Substitutions in a nanobody modelled against a YbaB/EbfC family protein

The binder covered a largely helical surface, with adjoining loops, on a YbaB/EbfC DNA-binding family protein from Pseudonocardiaceae. It was a 122-residue nanobody, numbered here sequentially rather than by an antibody scheme. All structures and binding outcomes were predictions, with no affinity measurements behind them.

Target sequence: MSSPTPNGNLSSSAGVDQWVAQARAKAERYQEMRAQAGQLSVTESSKDGLVTVSIDSSGNVTDLRITDRVRELSGAEVAAEVLLTMRRAQAKLPEKLAEVMATTIGDDPGTAETIVGNYRAKFPEPPSDEPTPPARPPSPRTDDDDFGGESVMSES

Starting nanobody sequence: QVQLQESGGGLVQAGGSLRLSCAKSGRNIRINSMGWFRQAPGKEREFVAAIEAVDGSTNYADSVKGRFTILRDKGMNTAYLQMNSLEPEDTAVYYCAAISIPVFYGTISIFWGQGTQVTVSS

Modelled complex:
């Protein structure tokens, strides 16, 4: 068993090495943050379980499952349910990323806030329980109140 | 690329003061820590002081504690070393250094200035 020879003087080359070692340790924590963030996935199901979507850390869909029970729905209803489920899954990424940041780079909250903020901008929460009916903007050009705009006016 | 330029070195009498400055220029990259190091003839480069970007915390070599103060601007574009109560043993070339730790892409980078001479006469 051997021990390192202590320098005994904190102003020696050991001090340079210590400064660099502290930076390397921090770099390793950023690497761990990136590794854990890269492993993030979210699986989200519609309320009735008809649609299940899985996404990766970049928000890309990696799996989509639709049960045979959707045969009671129109194609348009199925498509709407897929898109809503996908947006809900994507909107969970910022919170999951914030948990990764807290466990890996919690001592650097400014960096964590910047990274999570970028994710929140990219993956906004879809509207949830709206308290009022969706407003419909008036058509700018029709000649009477029979607007030809259909679902455009809806907050569908 | 990133360049560090030291200034403020020179000749000073024992007991005197000097203030070193280090200006970062070139590519705008994230700097995590800046530090001052020194090398006397025939000796290895040794740590003097460092300051961290995230919280402004500082660390000093025992031989300079109480006499030297490291400061920085908030953007980590400039670091300073206030040197008081200088002794002949402080005579050395003083180097500024900066460390960049990329968060997403790249590797740790260490940048060094060219050095500035500090000579303390008795």
């Amino acid at each position: 068993m051997s021990s390192p020879t202590p320098n005994g003087n904190l102003s020696s080359s050991a001090g340079v090495d210590q400064w660099v070692a502290q930076a390397r340790a921090k770099a390793e924590r950023y690497q761990e943050m990136r590794a854990q963030a890269g492993q993030l996935s979210v699986t989200e199901s519609s309320k009735d379980g008809l649609v299940t979507v899985s996404i990766d850390s970049s928000g890309n869909v990696t799996d989509l499952r639709i049960t045979d029970r959707v045969r009671e729905l129109s194609g348009a209803e199925v498509a709407a349910e897929v898109l809503l489920t996908m947006r809900r899954a994507q909107a969970k990424l910022p919170e999951k990323l914030a948990e990764v940041m807290a466990t890996t780079i919690g001592d650097d909250p400014g960096t964590a806030e910047t990274i999570v903020g970028n994710y929140r901008a990219k993956f906004p929460e879809p509207p949830s329980d709206e308290p009022t009916p969706p407003a419909r903007p008036p058509s700018p050009r029709t000649d009477d109140d029979d607007f030809g705009g259909e679902s455009v006016m809806s907050e569908s | 690329q990133v360049q560090l330029q030291e200034s403020g070195g020179g000749l000073v009498q024992a007991g005197g003061s000097l203030r070193l400055s280090c200006a970062k220029s070139g590519r705008n990259i994230r700097i995590n820590s800046m530090g001052w190091f020194r090398q006397a003839p025939g000796k290895e480069r040794e740590f003097v002081a460092a300051i961290e970007a995230v919280d402004g915390s500082t660390n000093y070599a025992d031989s300079v504690k109480g006499r030297f103060t490291i400061l920085r601007d908030k953007g980590m574009n400039t670091a300073y070393l206030q040197m008081n109560s200088l002794e002949p043993e402080d005579t050395a070339v003083y180097y500024c250094a900066a460390i960049s730790i990329p968060v997403f892409y790249g590797t740790i980078s260490i940048f060094w200035g060219q050095g500035t001479q500090v000579t303390v006469s008795s």

At the start, nanobody framework residues F37, E44 and F47 lay along target S13 to W19. CDR3 followed the same helix to target R34 and also reached T111 and I115, while CDR1 touched target W19, D108 and T111. Each mutant was built on and compared with the reference, the best design up to that point. All substitutions were in the nanobody.

For R30H+F104L, the predicted binding outlook was negative. In CDR1, R30 had formed a salt bridge with target D108 and a hydrogen bond to T111. In CDR3, F104 had packed against target R34 and I115, with a backbone hydrogen bond to R34. Neither replacement held a steady contact in the shifted pose, which plausibly explained the decline.

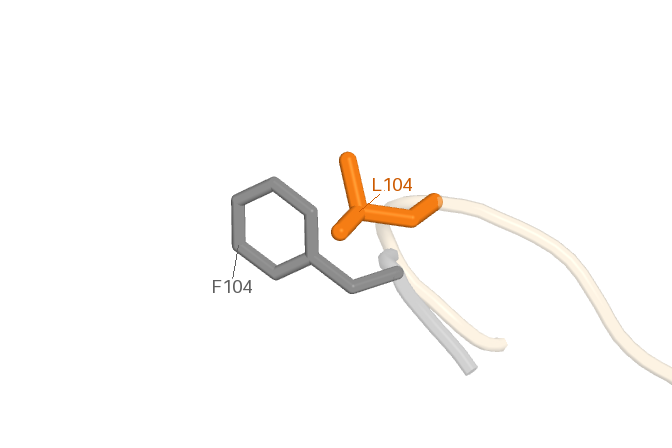
F104L with the old binder overlaid on the new pose, the old side chain gray and the new one orange; target residues, blue in these close-ups, are too distant to appear. Each close-up shows one of several predicted models, with close polar atoms joined by dashes; the description keeps to bonds found in a majority of the models.

G35N+F104L probably impaired binding. G35 in CDR1 had only grazed target W19, whereas asparagine packed against it and formed a hydrogen bond. However, binder S33 lost those same interactions, so one polar contact seemed merely to replace another. L104 kept the backbone bond to target R34 but lacked the phenylalanine's packing.

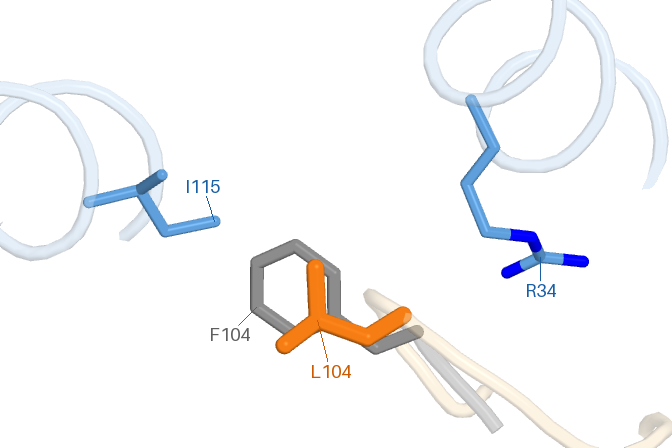
F104L beside target R34 and I115.

With I101E+I108F, predicted binding weakened sharply. I101 in CDR3 had rested on target A23, K26, A27 and Y30, but glutamate made no steady contact, and the nanobody took a different pose. F108, also in CDR3, lay on target R24 and A27 instead of A23 and R24. A carboxylate was probably ill suited to the largely nonpolar patch that I101 had covered.

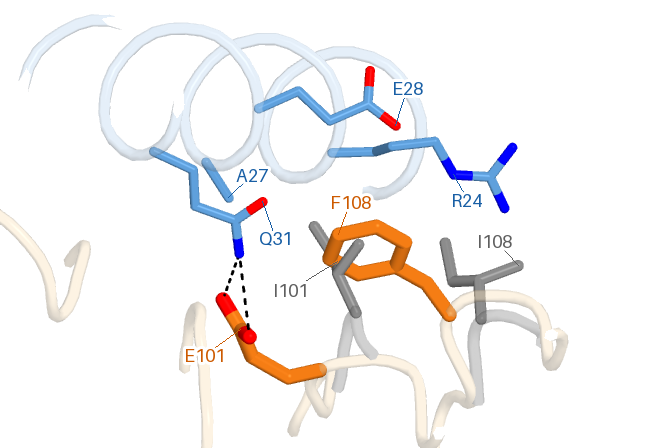
I101E+I108F near target R24, A27, E28 and Q31, with the old binder overlaid on the new pose.

The F104K+I110N variant was predicted to bind the target worse. Position 104 lost its hold on target R34 and I115, and position 110 in CDR3 lost its packing on target V20. Lysine may have been unwelcome beside an arginine, and asparagine was a poor chemical match for valine.

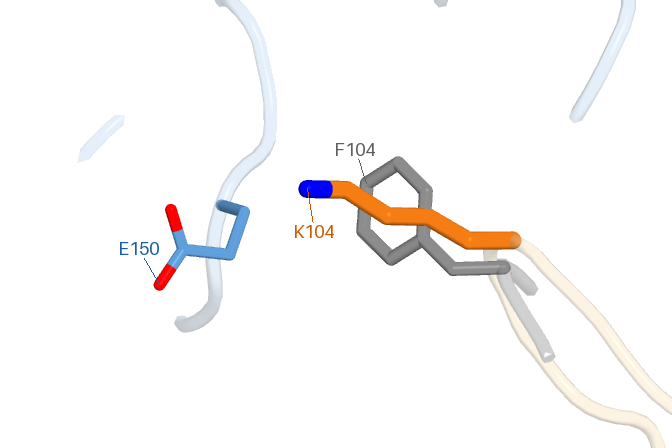
F104K near target E150, with the old binder overlaid on the new pose.

The computed outlook for A97Y+I108H was strongly negative. Tyrosine at the base of CDR3 touched target W19, as alanine had, while position 108 moved from target A23 and R24 to A27. The pose shifted, separating binder S33 from W19 and binder F47 from target G15. The bulky tyrosine may have crowded the tryptophan, and new framework contacts evidently did not compensate.

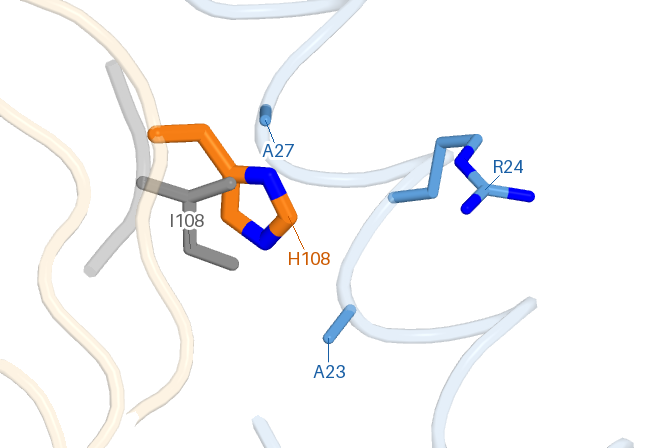
I108H beside target A23, R24 and A27.

R30I+S33G probably impaired binding severely. The mutant could not be placed on the target with confidence, so its contacts were unknown. Isoleucine could not reproduce the salt bridge from R30 to target D108, and glycine lacked the side chain with which S33, in CDR1, had met target W19.

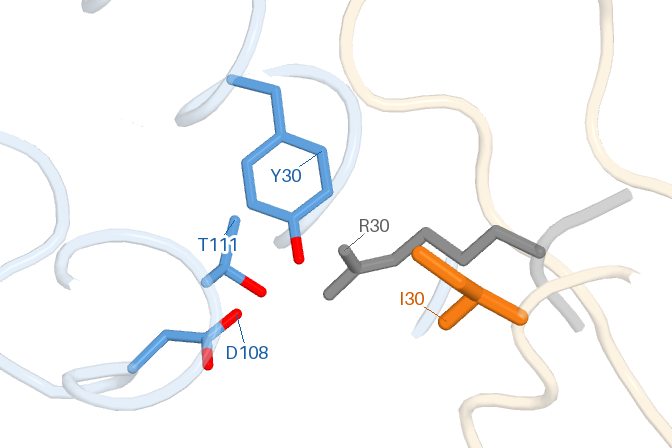
R30I with target Y30, D108 and T111.

With R30E+N32D, binding weakened in the model. Reversing the charge at position 30 removed the links to target D108 and T111. Position 32 in CDR1 remained marginal, brushing target A27 instead of K26 and Y30. Binder I101 and V103 also slipped off target Y30, so the loss of packing may have mattered alongside the charge change.

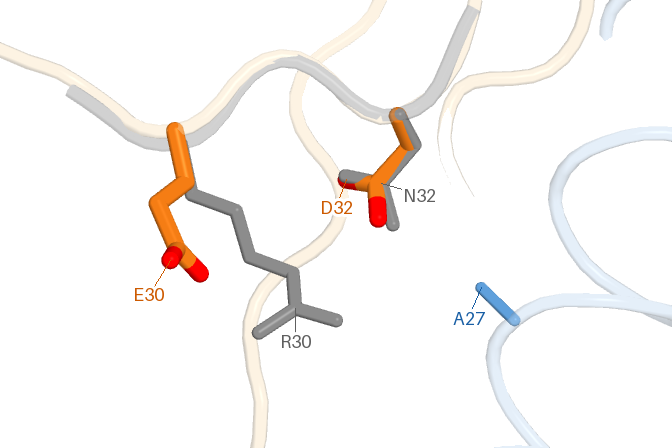
R30E+N32D near target A27, with the old binder overlaid on the new pose.

The I99L+F104Y variant was expected to bind about as well as the reference, which was retained. Position 99 in CDR3 stayed on target W19 and exchanged A23 for V20, another small nonpolar partner. Y104 had none of the phenylalanine's steady contacts. The pose was different, and the contacts did not explain why this loss was tolerated.

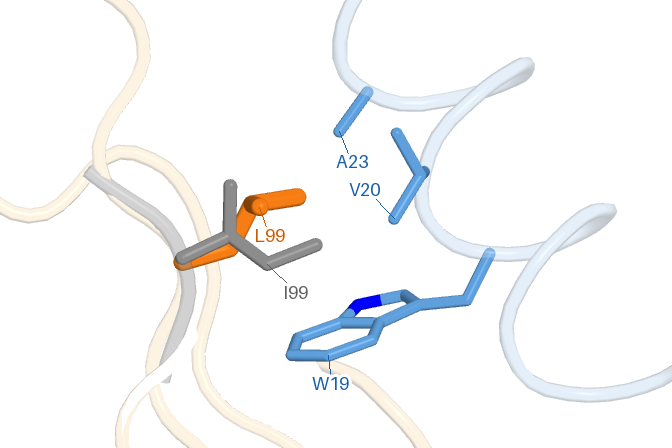
I99L beside target W19, V20 and A23, with the old binder overlaid on the new pose.

For I101L+I108V, the modelled outlook was negative. L101 packed on target A23 and R24, giving up K26, A27 and Y30, while V108 moved from A23 and R24 to V20. Binder R30 and V54 both lost target D108. Since both substitutions preserved hydrophobicity, side-chain shape appeared to help set the position of CDR3 along the helix.

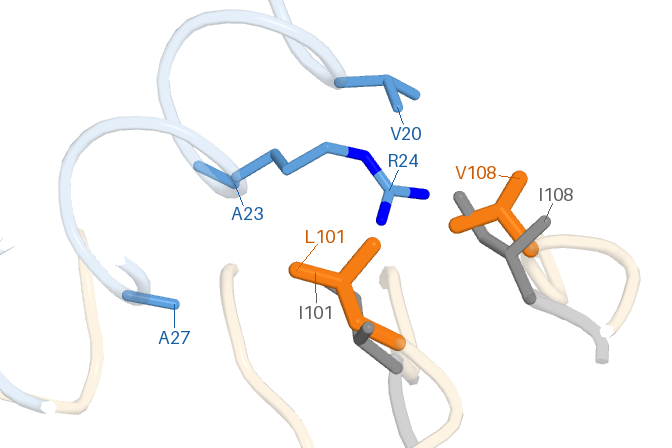
I101L+I108V near target V20, A23, R24 and A27, with the old binder overlaid on the new pose.

R30D+F104L probably made little difference to binding, and the reference stood. As in R30H+F104L, position 30 lost target D108 and T111, and position 104 lost R34 and I115, but here the nanobody adopted a different pose. The contacts did not account for the milder result, which suggested that the R30 salt bridge was dispensable in some arrangements.

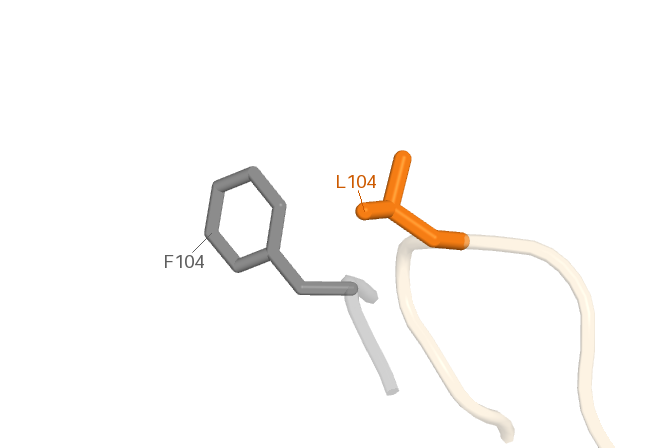
F104L with the old binder overlaid on the new pose and no target residue near enough to draw.

With R30Y+S33L, predicted binding fell steeply. The new tyrosine formed no steady contact in place of the arginine's bonds to target D108 and T111. L33 scarcely reached target W19, where serine had both packed and hydrogen bonded. As with R30I+S33G, CDR1 had been altered at two separate polar contacts, and the combined loss was a likely cause.

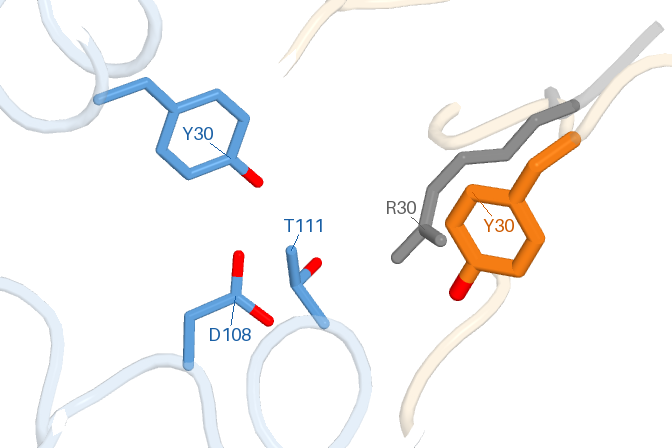
Binder R30Y with target Y30, D108 and T111.

The N32D+F104W variant was predicted to bind about equally well and was not adopted. D32 turned a glancing contact with target K26 into a salt bridge. W104 kept the interactions with target R34 and I115 and added M33. The shifted pose also brought binder R30 close to the like-charged K26, which may have offset these gains.

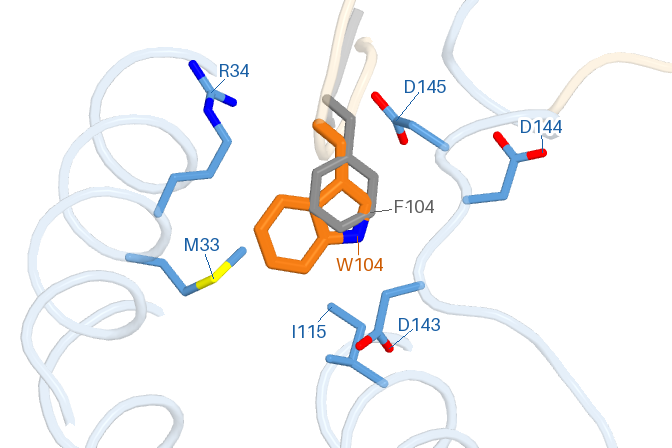
F104W near target M33, R34, I115 and D143 to D145, with the old binder overlaid on the new pose.

The predicted outlook for I99S+I108P was positive, and this mutant became the reference. S99 kept target W19 but released A23, and P108 packed on target A27 instead of A23 and R24. In the adjusted pose, binder N32 packed against and hydrogen bonded to target K26, and binder I110 gained W19. A smaller side chain and a more constrained backbone may have let CDR3 settle better, although neither substitution was tested alone.

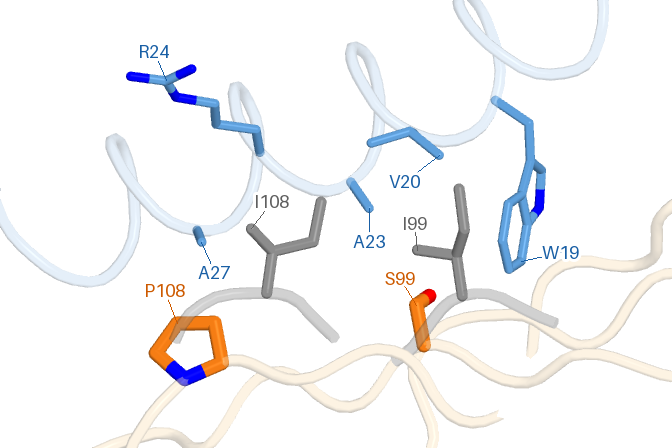
I99S+I108P beside target W19, V20, A23, R24 and A27.

F104Q+I110F probably weakened binding relative to this new reference, in which F104 packed on target M33, R34, I115 and F147. Glutamine retained only a backbone hydrogen bond to R34. F110 added target A23 to its W19 and V20 contacts, but binder N32 lost its packing on target K26, and binder V103 left T111. The larger ring apparently did not make up for the packing lost elsewhere.

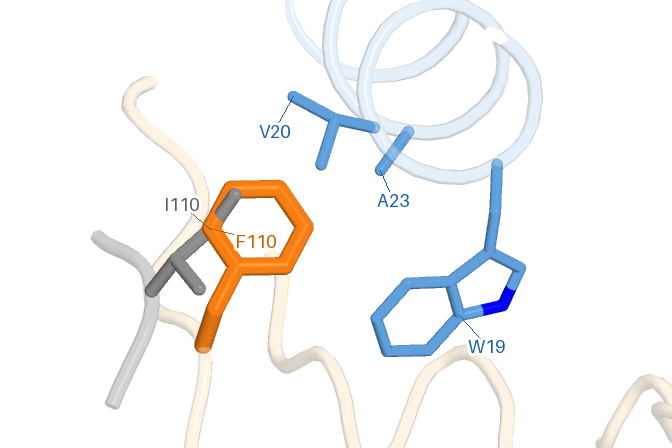
I110F beside target W19, V20 and A23.

With V54L+F104L, predicted binding improved, and both substitutions were carried forward. Position 54 in CDR2 packed on target D108 before and after. L104 touched fewer residues than phenylalanine had, but kept target I115 and formed a backbone hydrogen bond to R34, as did binder P102. The gain may have come from a better fit of the CDR3 backbone around that arginine. F104L had not been part of an improvement in the starting design, so any benefit probably depended on the accompanying substitutions.

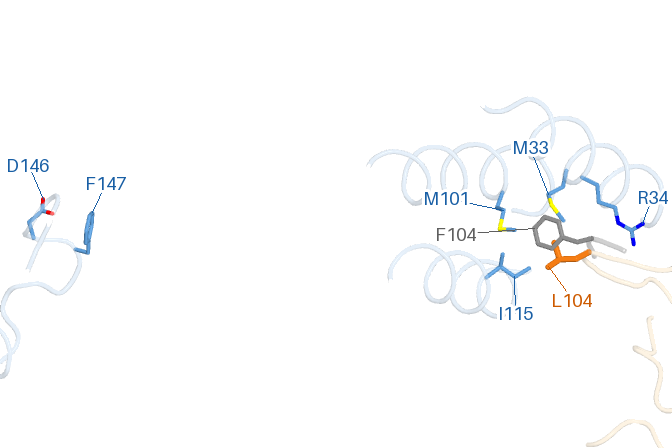
F104L among target M33, R34, M101, I115, D146 and F147.

The A97K+P102A variant was expected to bind far worse, and no reliable pose emerged. Lysine put a long, charged side chain where A97 had fitted against target W19. Alanine could still offer the backbone group through which P102 had bonded to target R34, but it lacked the ring that may have held the loop in position.

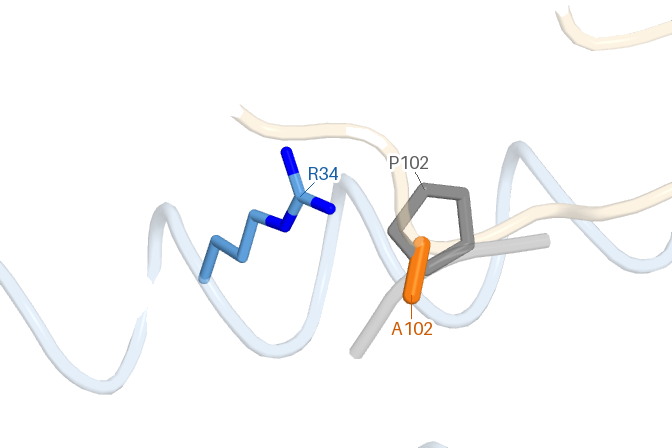
P102A near target R34, with the mutant overlaid on the earlier design's pose.

For L54S+P102D, the computed outlook was strongly negative. S54 still touched target D108, but D102 made no steady contact, despite a charge complementary to target R34. The backbone bonds from binder positions 102, 103 and 106 to R34 all disappeared, as did the packing of L104 on target I115. This suggested that loop shape mattered more here than charge pairing.

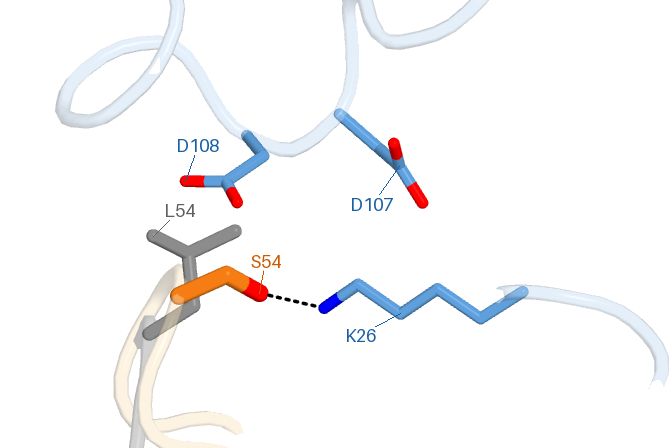
L54S beside target K26, D107 and D108.

I101Y+L104I probably impaired binding greatly. Y101 kept target K26 and Y30 but lost A27. I104 only skimmed target R34, without the leucine's backbone bond or its packing on I115. Binder P102 also lost its bond to R34, and V103 left target Y30 and T111. A bulkier ring and a branch nearer the backbone may together have displaced this stretch of CDR3.

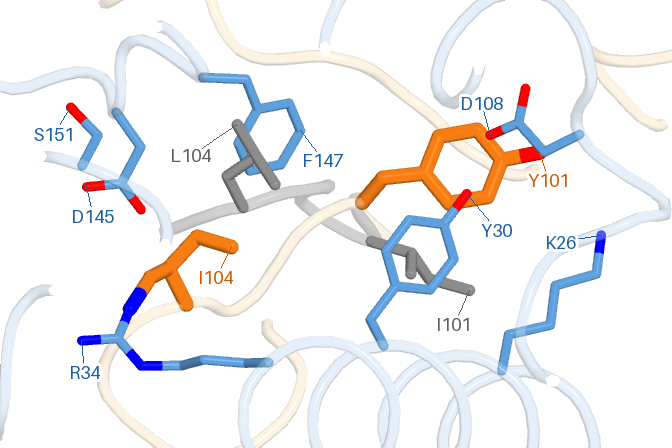
I101Y+L104I near target K26, Y30, R34, D108 and F147, with the old binder overlaid on the new pose.

The best design overall carried V54L+I99S+F104L+I108P. It was predicted to bind far better than the starting nanobody, with moderate confidence in the modelled interface.

Final nanobody sequence: QVQLQESGGGLVQAGGSLRLSCAKSGRNIRINSMGWFRQAPGKEREFVAAIEALDGSTNYADSVKGRFTILRDKGMNTAYLQMNSLEPEDTAVYYCAASSIPVLYGTPSIFWGQGTQVTVSS

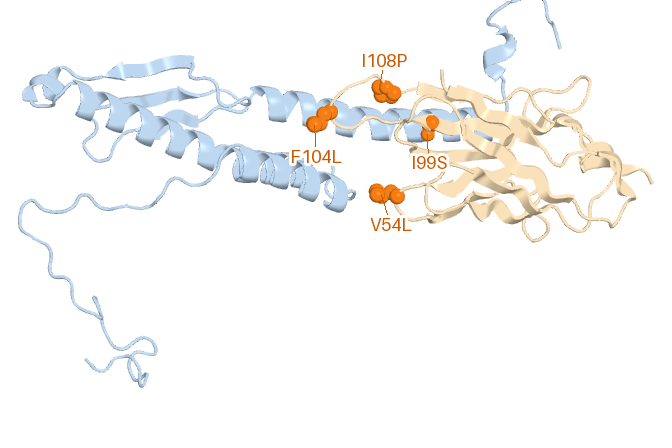
The final complex, with the target pale blue, the nanobody pale orange and the side chains that differ from the start as orange spheres.

Because all substitutions were paired, preferences at single positions remained inferences. Around target W19, the predictions favored small side chains at binder S33, A97 and S99, flanked by hydrophobic F37, F47 and I110 covering target G15 to V20. Further along the helix, they favored isoleucine at 101 against target K26, A27 and Y30, with V103 on Y30 and T111 and a compact proline at 108 on A27.

Target R34 was best served by a CDR3 shaped to offer backbone hydrogen bonds from P102, V103, L104 and G106, with the leucine also packing on target I115. Polar partners completed the favored interface: binder N32 and E52 met target K26, and binder R30 paired with target D108, against which L54 packed.

The predictions argued against bulk or charge at 97, aromatic rings at 108, lysine or glutamine at 104, and replacing S33, I101, P102 or I110. They also gave little reason to seek an extra contact that unsettled its neighbors.